# Side-chain substitutions in a minibinder against a DUF559 domain-containing protein

Target, a DUF559 domain-containing protein: MSQLEMLLLHHIRALKLEVPVSEYRFHETRRWRFDFAYPDLQLAIEVEGGTWSNGRHNRAKGYEADCEKYNTAALRGWTVLRFTGDMIKKGLAIQMIEEALRD

Starting minibinder, 91 residues: MTLEEVIAMAEEAAENMSQDEAADAMEDIIEDFVAELDIEELEEALERTREVMEDDEVQKKTKFILLLAYLEHALDMQLMELRKEEKKKKQ

Here is the predicted structure of the unmutated complex.
């Protein structure tokens, strides 16, 4: 679990929100995992860890793999929220999670 | 700088700034403070920070509690790092 993922968990616990399942596998055969999930709500949370400054070859390949994963999740009814480290540190991520859990 | 001074600064920031501004103001202060502590000081700081976070009046202050959660996170991460380094030195 990354430092950013741990920070988001600290926010979730500090606000007494439901604790999500970590590293949730949503696909029968593909090794796709959500960083966090509320499976009963089909709500997934992805923490974006990499920088765009990494090599072009690696960025392009990672982007396509992410598209396939997230499109597959969407077709299966998942709501996937994606947050940067800055969004987590500044409290925007937890605000959006809180809103999603209210519904 | 003491833990109580950092906590007081976080409370003041939460009262006087937006969440975004308070996070920016406190990030370096918290990280610089945490970087100077040894393992025993980190353990004491964690215990005290968690104690403050459980206070009923603090729990009502969303911006303040989130800054305290960042402080707790920074203390946890530094403690894990120093314990990892100590284990390597014993080998």
């Amino acid at each position: 679990m990354s430092q950013l993922e741990m920070l988001l968990l600290h926010h979730i616990r500090a606000l007494k929100l439901e604790v999500p399942v970590s590293e949730y596998r949503f696909h029968e055969t593909r090794r796709w995992r959500f960083d966090f999930a509320y499976p009963d709500l089909q709500l997934a949370i992805e923490v974006e860890g990499g920088t765009w400054s990494n090599g072009r070859h690696n960025r392009a390949k990672g982007y396509e793999a992410d598209c396939e994963k997230y499109n597959t999740a969407a077709l299966r009814g998942w709501t996937v929220l994606r947050f940067t480290g800055d969004m987590i540190k500044k409290g925007l991520a937890i605000q959006m999670i809180e809103e999603a859990l209210r519904d | 700088m003491t833990l109580e001074e950092v906590i007081a600064m976080a409370e003041e920031a939460a009262e006087n700034m937006s969440q975004d501004e308070a996070a920016d103001a406190m990030e370096d202060i918290i990280e610089d403070f945490v970087a100077e502590l040894d393992i025993e000081e980190l353990e004491e700081a964690l215990e005290r920070t968690r104690e403050v976070m459980e206070d009923d009046e603090v729990q009502k202050k969303t911006k303040f509690i989130l800054l305290l959660a960042y402080l707790e996170h920074a203390l946890d991460m530094q403690l894990m790092e120093l314990r990892k380094e100590e284990k390597k030195k014993k080998q």

The site is mostly helical and combines two stretches of the target. One runs from Q3 to K16 and includes M6, L7, H10, H11, A14 and L15. The other runs from K89 to E98 and includes K90 and I94. Binder helix 5 lies along the first stretch and reaches I94, while helix 2 faces target K89 and K90.

Every structure and binding effect described here is computed, not measured. Each design is made from, and compared with, the best one so far, called the baseline.

## 1. E72→A

E72→A, in binder helix 5, underperforms the starting design in silico. The glutamate rests against target H10, whereas the alanine design cannot be placed reliably on the target. Losing that contact may be responsible, but there is no trustworthy new interface to inspect.

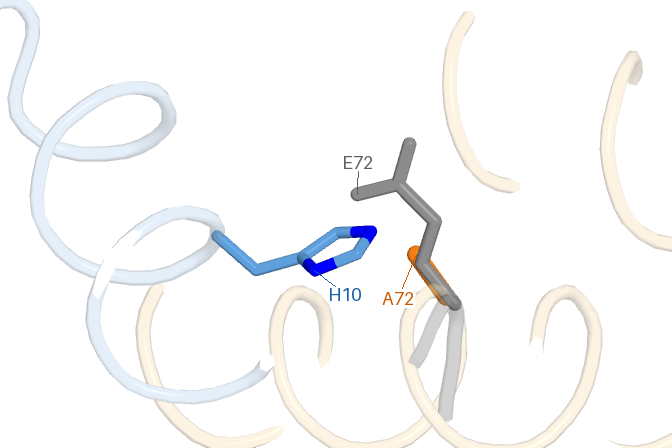
E72→A beside target H10, with the old side chain in gray, the new one in orange and target residues in blue. Here and below, any dashes link polar atoms that lie close in one sampled model; the description keeps to bonds found in a majority of the models.

## 2. E72→N

At the same position, E72→N also underperforms in silico. Asparagine is polar, but shorter than glutamate and uncharged. The binding geometry is again uncertain, so I can only infer that polarity alone is not enough next to target H10.

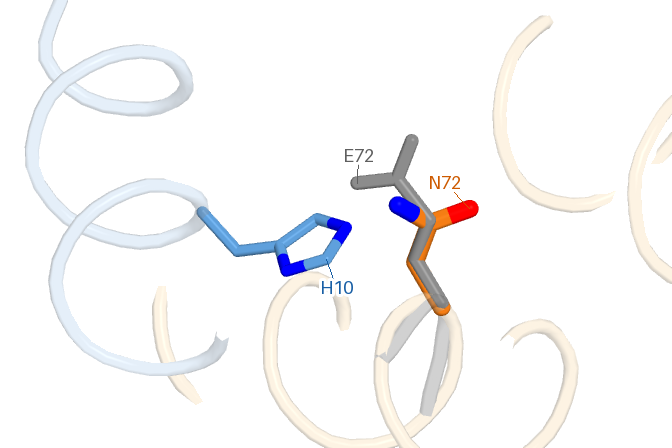
E72→N with target H10.

## 3. A23→F

With A23→F in helix 2, the design outperforms the baseline in silico by a wide margin. Alanine contacts only target K90, while phenylalanine lies against both K89 and K90. Lysine has a long hydrocarbon stem, and covering it with a ring plausibly outweighs the accompanying loss of the salt bridge from binder D20 to target K90. F23 is carried forward.

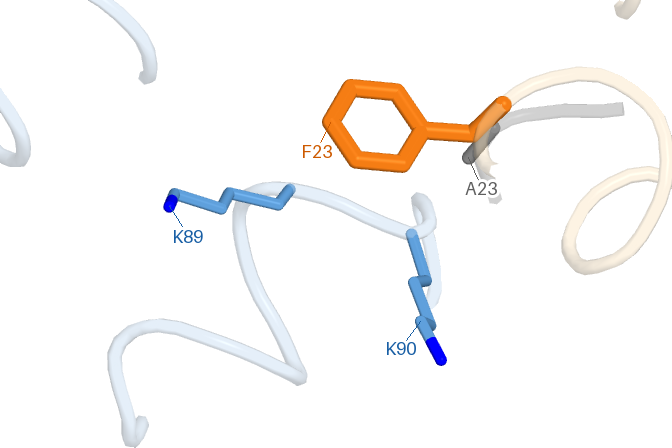
A23→F with target K89 and K90.

## 4. E72→D

The substitution E72→D underperforms the new baseline in silico. Aspartate keeps the charge and still touches target H10, but it is one methylene shorter, and binder A69 loses its own H10 contact. Taken with the alanine and asparagine results, this suggests that glutamate's reach matters. E72 stays.

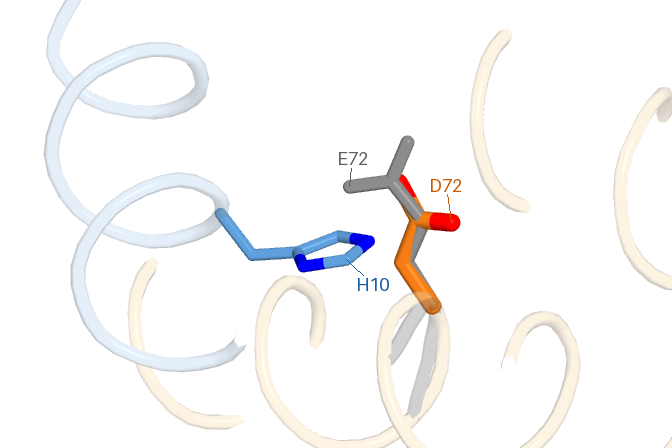
E72→D with target H10.

## 5. Q59→R

In helix 4, Q59→R performs about level with the baseline in silico. Glutamine only grazes target K16, whereas arginine lies against it and hydrogen-bonds to the backbone of target A14. However, this brings two positive charges together, and binder I65 loses contact with A14. The gains and costs may cancel, and Q59 is retained.

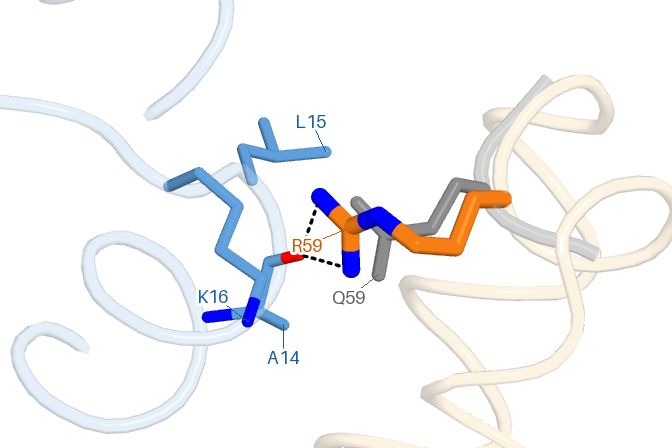
Q59→R with target A14, L15 and K16.

## 6. Q19→L

The design carrying Q19→L in helix 2 underperforms in silico. Glutamine hydrogen-bonds to the backbone of target K90. Leucine can touch that residue, but its side chain cannot make the bond, and the salt bridge from binder D24 to K90 disappears too. Nonpolar contact seems a poor trade for these polar interactions.

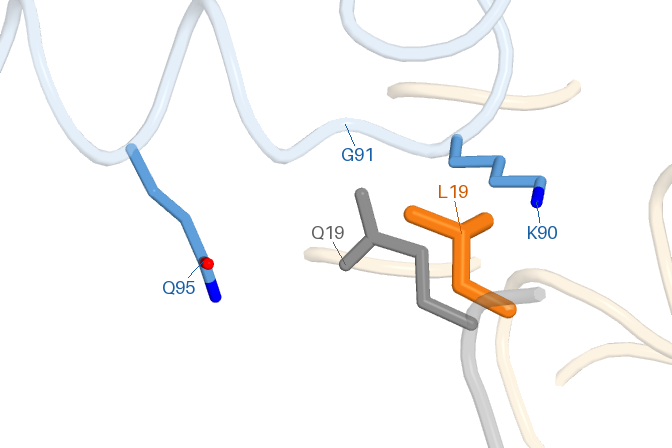
Q19→L with target K90, G91 and Q95.

## 7. T62→R

T62→R, in helix 5, outperforms the baseline in silico. Threonine has no consistent partner on the target, while the longer, positively charged arginine forms a salt bridge with target E98. That added pairing is the likely source of the gain, and R62 joins F23 in the baseline.

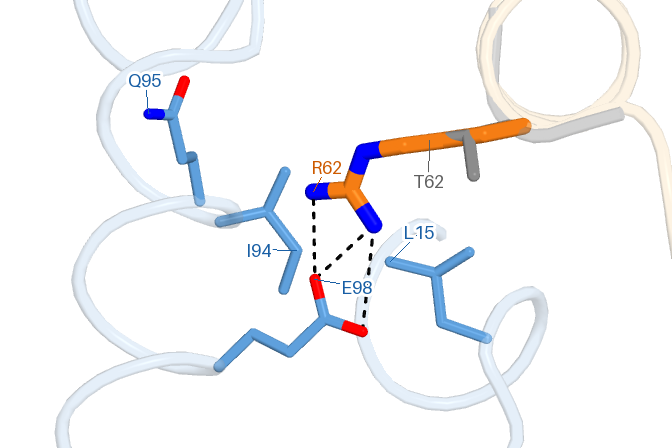
T62→R with target L15, I94, Q95 and E98.

## 8. E27→K

Reversing a helix 2 charge with E27→K gives a design that underperforms in silico. The salt bridge to target K89 is gone, and the lysine finds no lasting contact. Binder Q19 also loses its hydrogen bond to the target K90 backbone. A positive charge is probably ill suited to facing this pair of lysines.

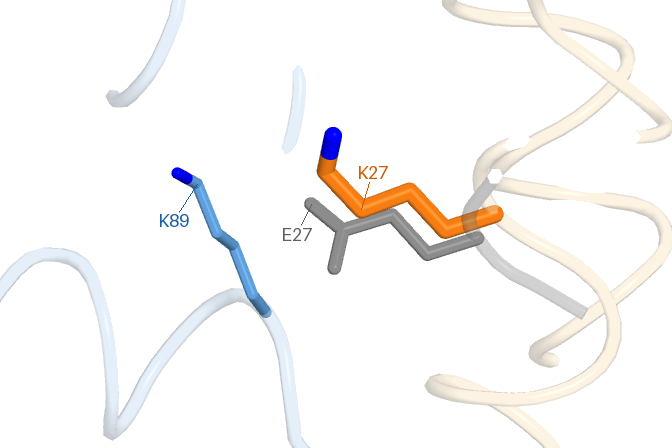
E27→K with target K89.

## 9. E81→K

Another reversal, E81→K in helix 5, makes no real difference in silico and is not kept. Neither side chain engages the target consistently, which may explain the tolerance. The bond from binder Q19 to the target K90 backbone drops out here too, so its loss is not always costly.

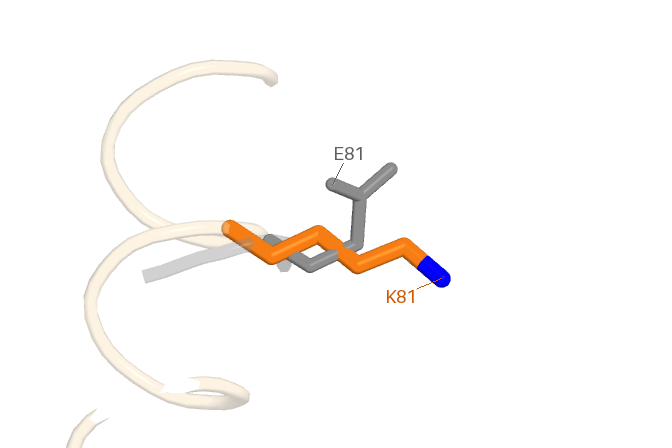
E81→K, with no target residue near enough to draw.

## 10. F23→G

Back in helix 2, F23→G underperforms the baseline in silico. Glycine gives up the ring's contacts with target K89 and K90, and binder Q19 and D24 both lose their polar links to K90. The ring may help hold this patch together, although glycine's tendency to loosen helices could also contribute. F23 remains.

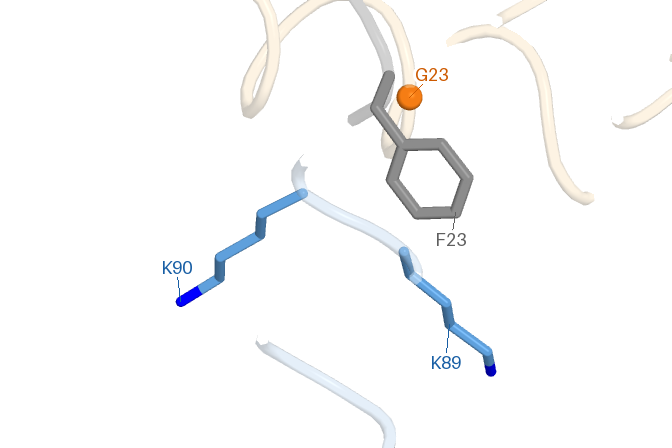
F23→G with target K89 and K90.

## 11. H73→F

The helix 5 substitution H73→F outperforms the baseline in silico. Both rings sit against target Q3, M6, L7 and H10, so the list of partners does not explain the gain. My inference is that a nonpolar ring suits M6 and L7 better and costs less to remove from water. F73 is carried forward with F23 and R62.

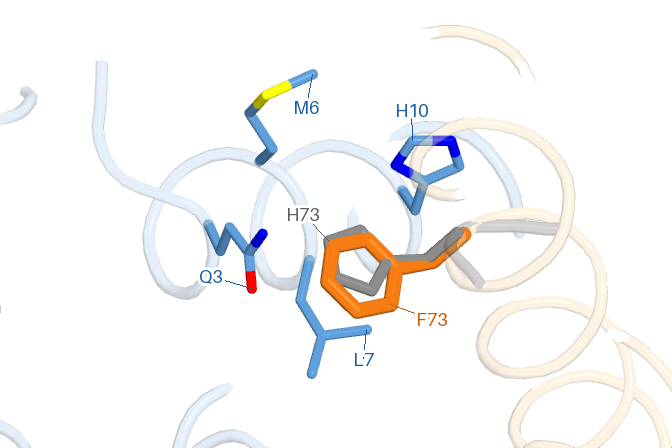
H73→F with target Q3, M6, L7 and H10.

## 12. Q59→R

Repeated with R62 and F73 present, Q59→R roughly matches the baseline in silico. Arginine again turns a glancing contact with target K16 into a fuller one and hydrogen-bonds to the target A14 backbone. Repulsion from K16 may offset those additions, and the substitution is left out.

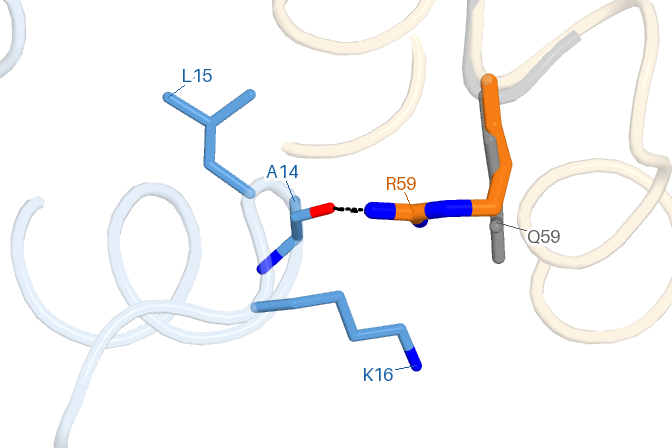
Q59→R alongside target A14, L15 and K16.

## 13. E54→V

In silico, E54→V in helix 3 comes out about even with the baseline. Glutamate forms a salt bridge with target K16, while valine makes no stable target contact. This bridge apparently contributes little overall, as is common for charge pairs that compete with water. The baseline keeps E54.

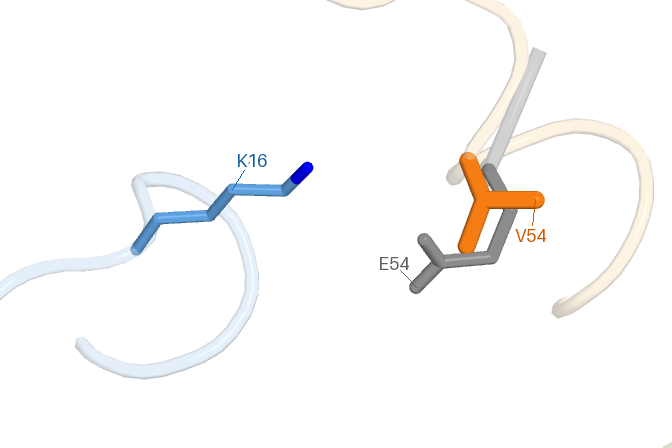
E54→V with target K16.

## 14. I65→V

Trimming a helix 5 side chain with I65→V leaves performance in silico essentially unchanged. Isoleucine only brushes target A14 and L15, and valine, although smaller, settles against them more fully. Meanwhile binder Q19 loses its bond to the target K90 backbone. The rearrangement brings no clear benefit, so I65 stays.

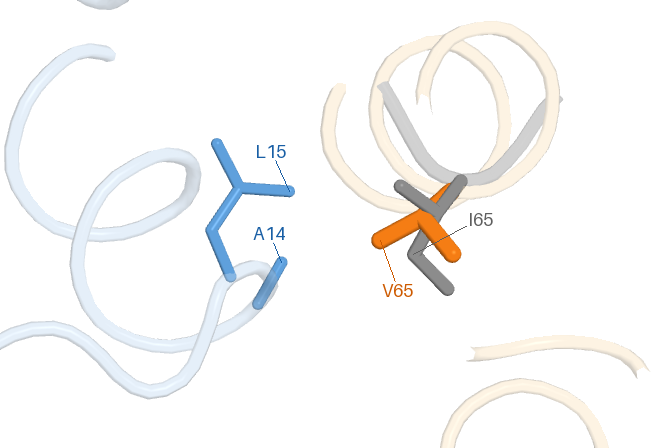
I65→V with target A14 and L15.

## 15. L66→D

One position along, L66→D underperforms severely in silico. Leucine nestles against target H11, L15 and I94, bridging both stretches of the site, whereas aspartate merely skims H11, G91 and I94. The likely cost is lost hydrophobic packing plus a charge in largely nonpolar surroundings. Added contacts from binder F23 to target K90 and binder R62 to target L15 do not compensate.

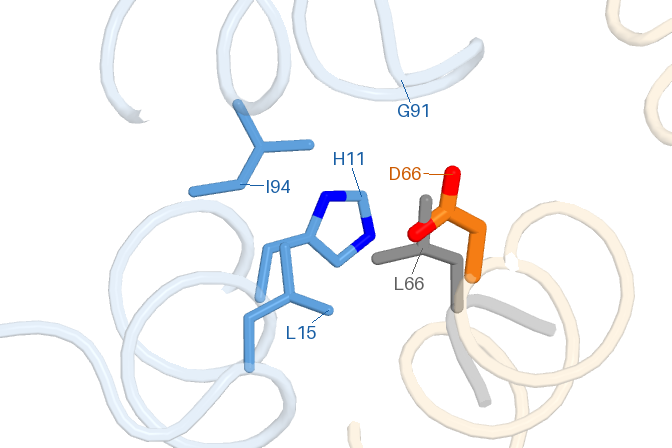
L66→D with target H11, L15, G91 and I94.

## 16. D24→N

D24→N in helix 2 is on a par with the baseline in silico and is not adopted. The neutral amide reduces a salt bridge with target K90 to a faint contact. That bridge seems dispensable, perhaps because other helix 2 residues also engage K90.

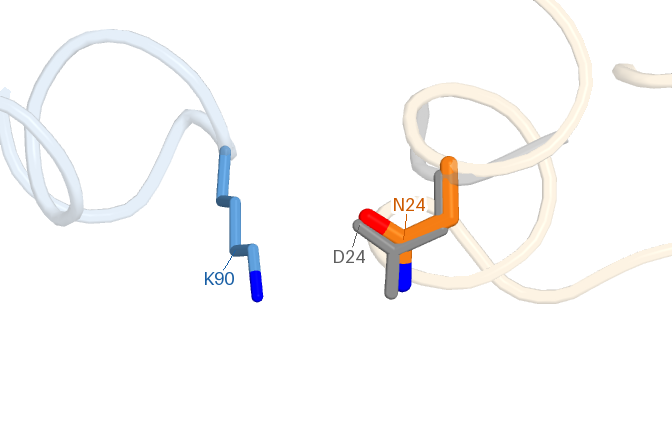
D24→N with target K90.

## What this target wants from a binder

The best design carries A23→F/T62→R/H73→F. It far outperforms the starting design in silico, and its interface is predicted with confidence.

Final sequence: MTLEEVIAMAEEAAENMSQDEAFDAMEDIIEDFVAELDIEELEEALERTREVMEDDEVQKKRKFILLLAYLEFALDMQLMELRKEEKKKKQ

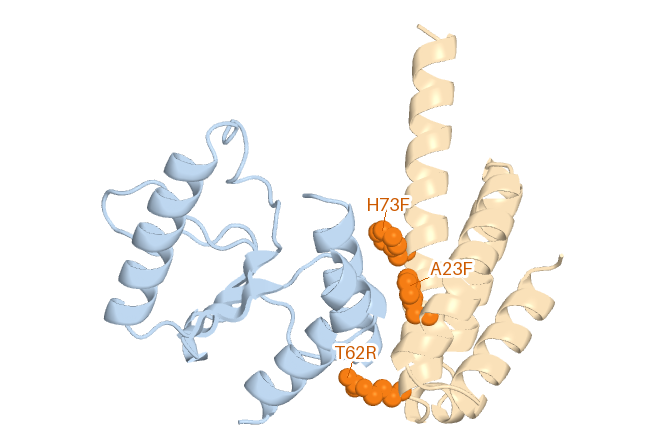
The final complex, with the target in pale blue, the binder in pale orange and the side chains from A23→F/T62→R/H73→F as orange spheres.

Along binder helix 5, the predictions favor a hydrophobic center: leucine at 66 against target H11, L15 and I94, and phenylalanine at 73 against target Q3, M6, L7 and H10. They also favor long charged side chains around it, with arginine at 62 pairing with target E98 and glutamate at 72 beside target H10. Binder Y70, D76 and M77 contact the target as well, but are not varied here.

Opposite target K89 and K90, the predictions favor an aromatic ring at binder position 23, an acid at 27 and glutamine over leucine at 19. The substitutions tried at binder positions 24, 54, 59, 65 and 81 change little, so gaining or losing a contact need not shift predicted binding.

The binder changes to avoid, by these predictions, are aspartate at 66 above all, then a shorter side chain at 72, a positive charge at 27, leucine at 19 and removal of the ring at 23.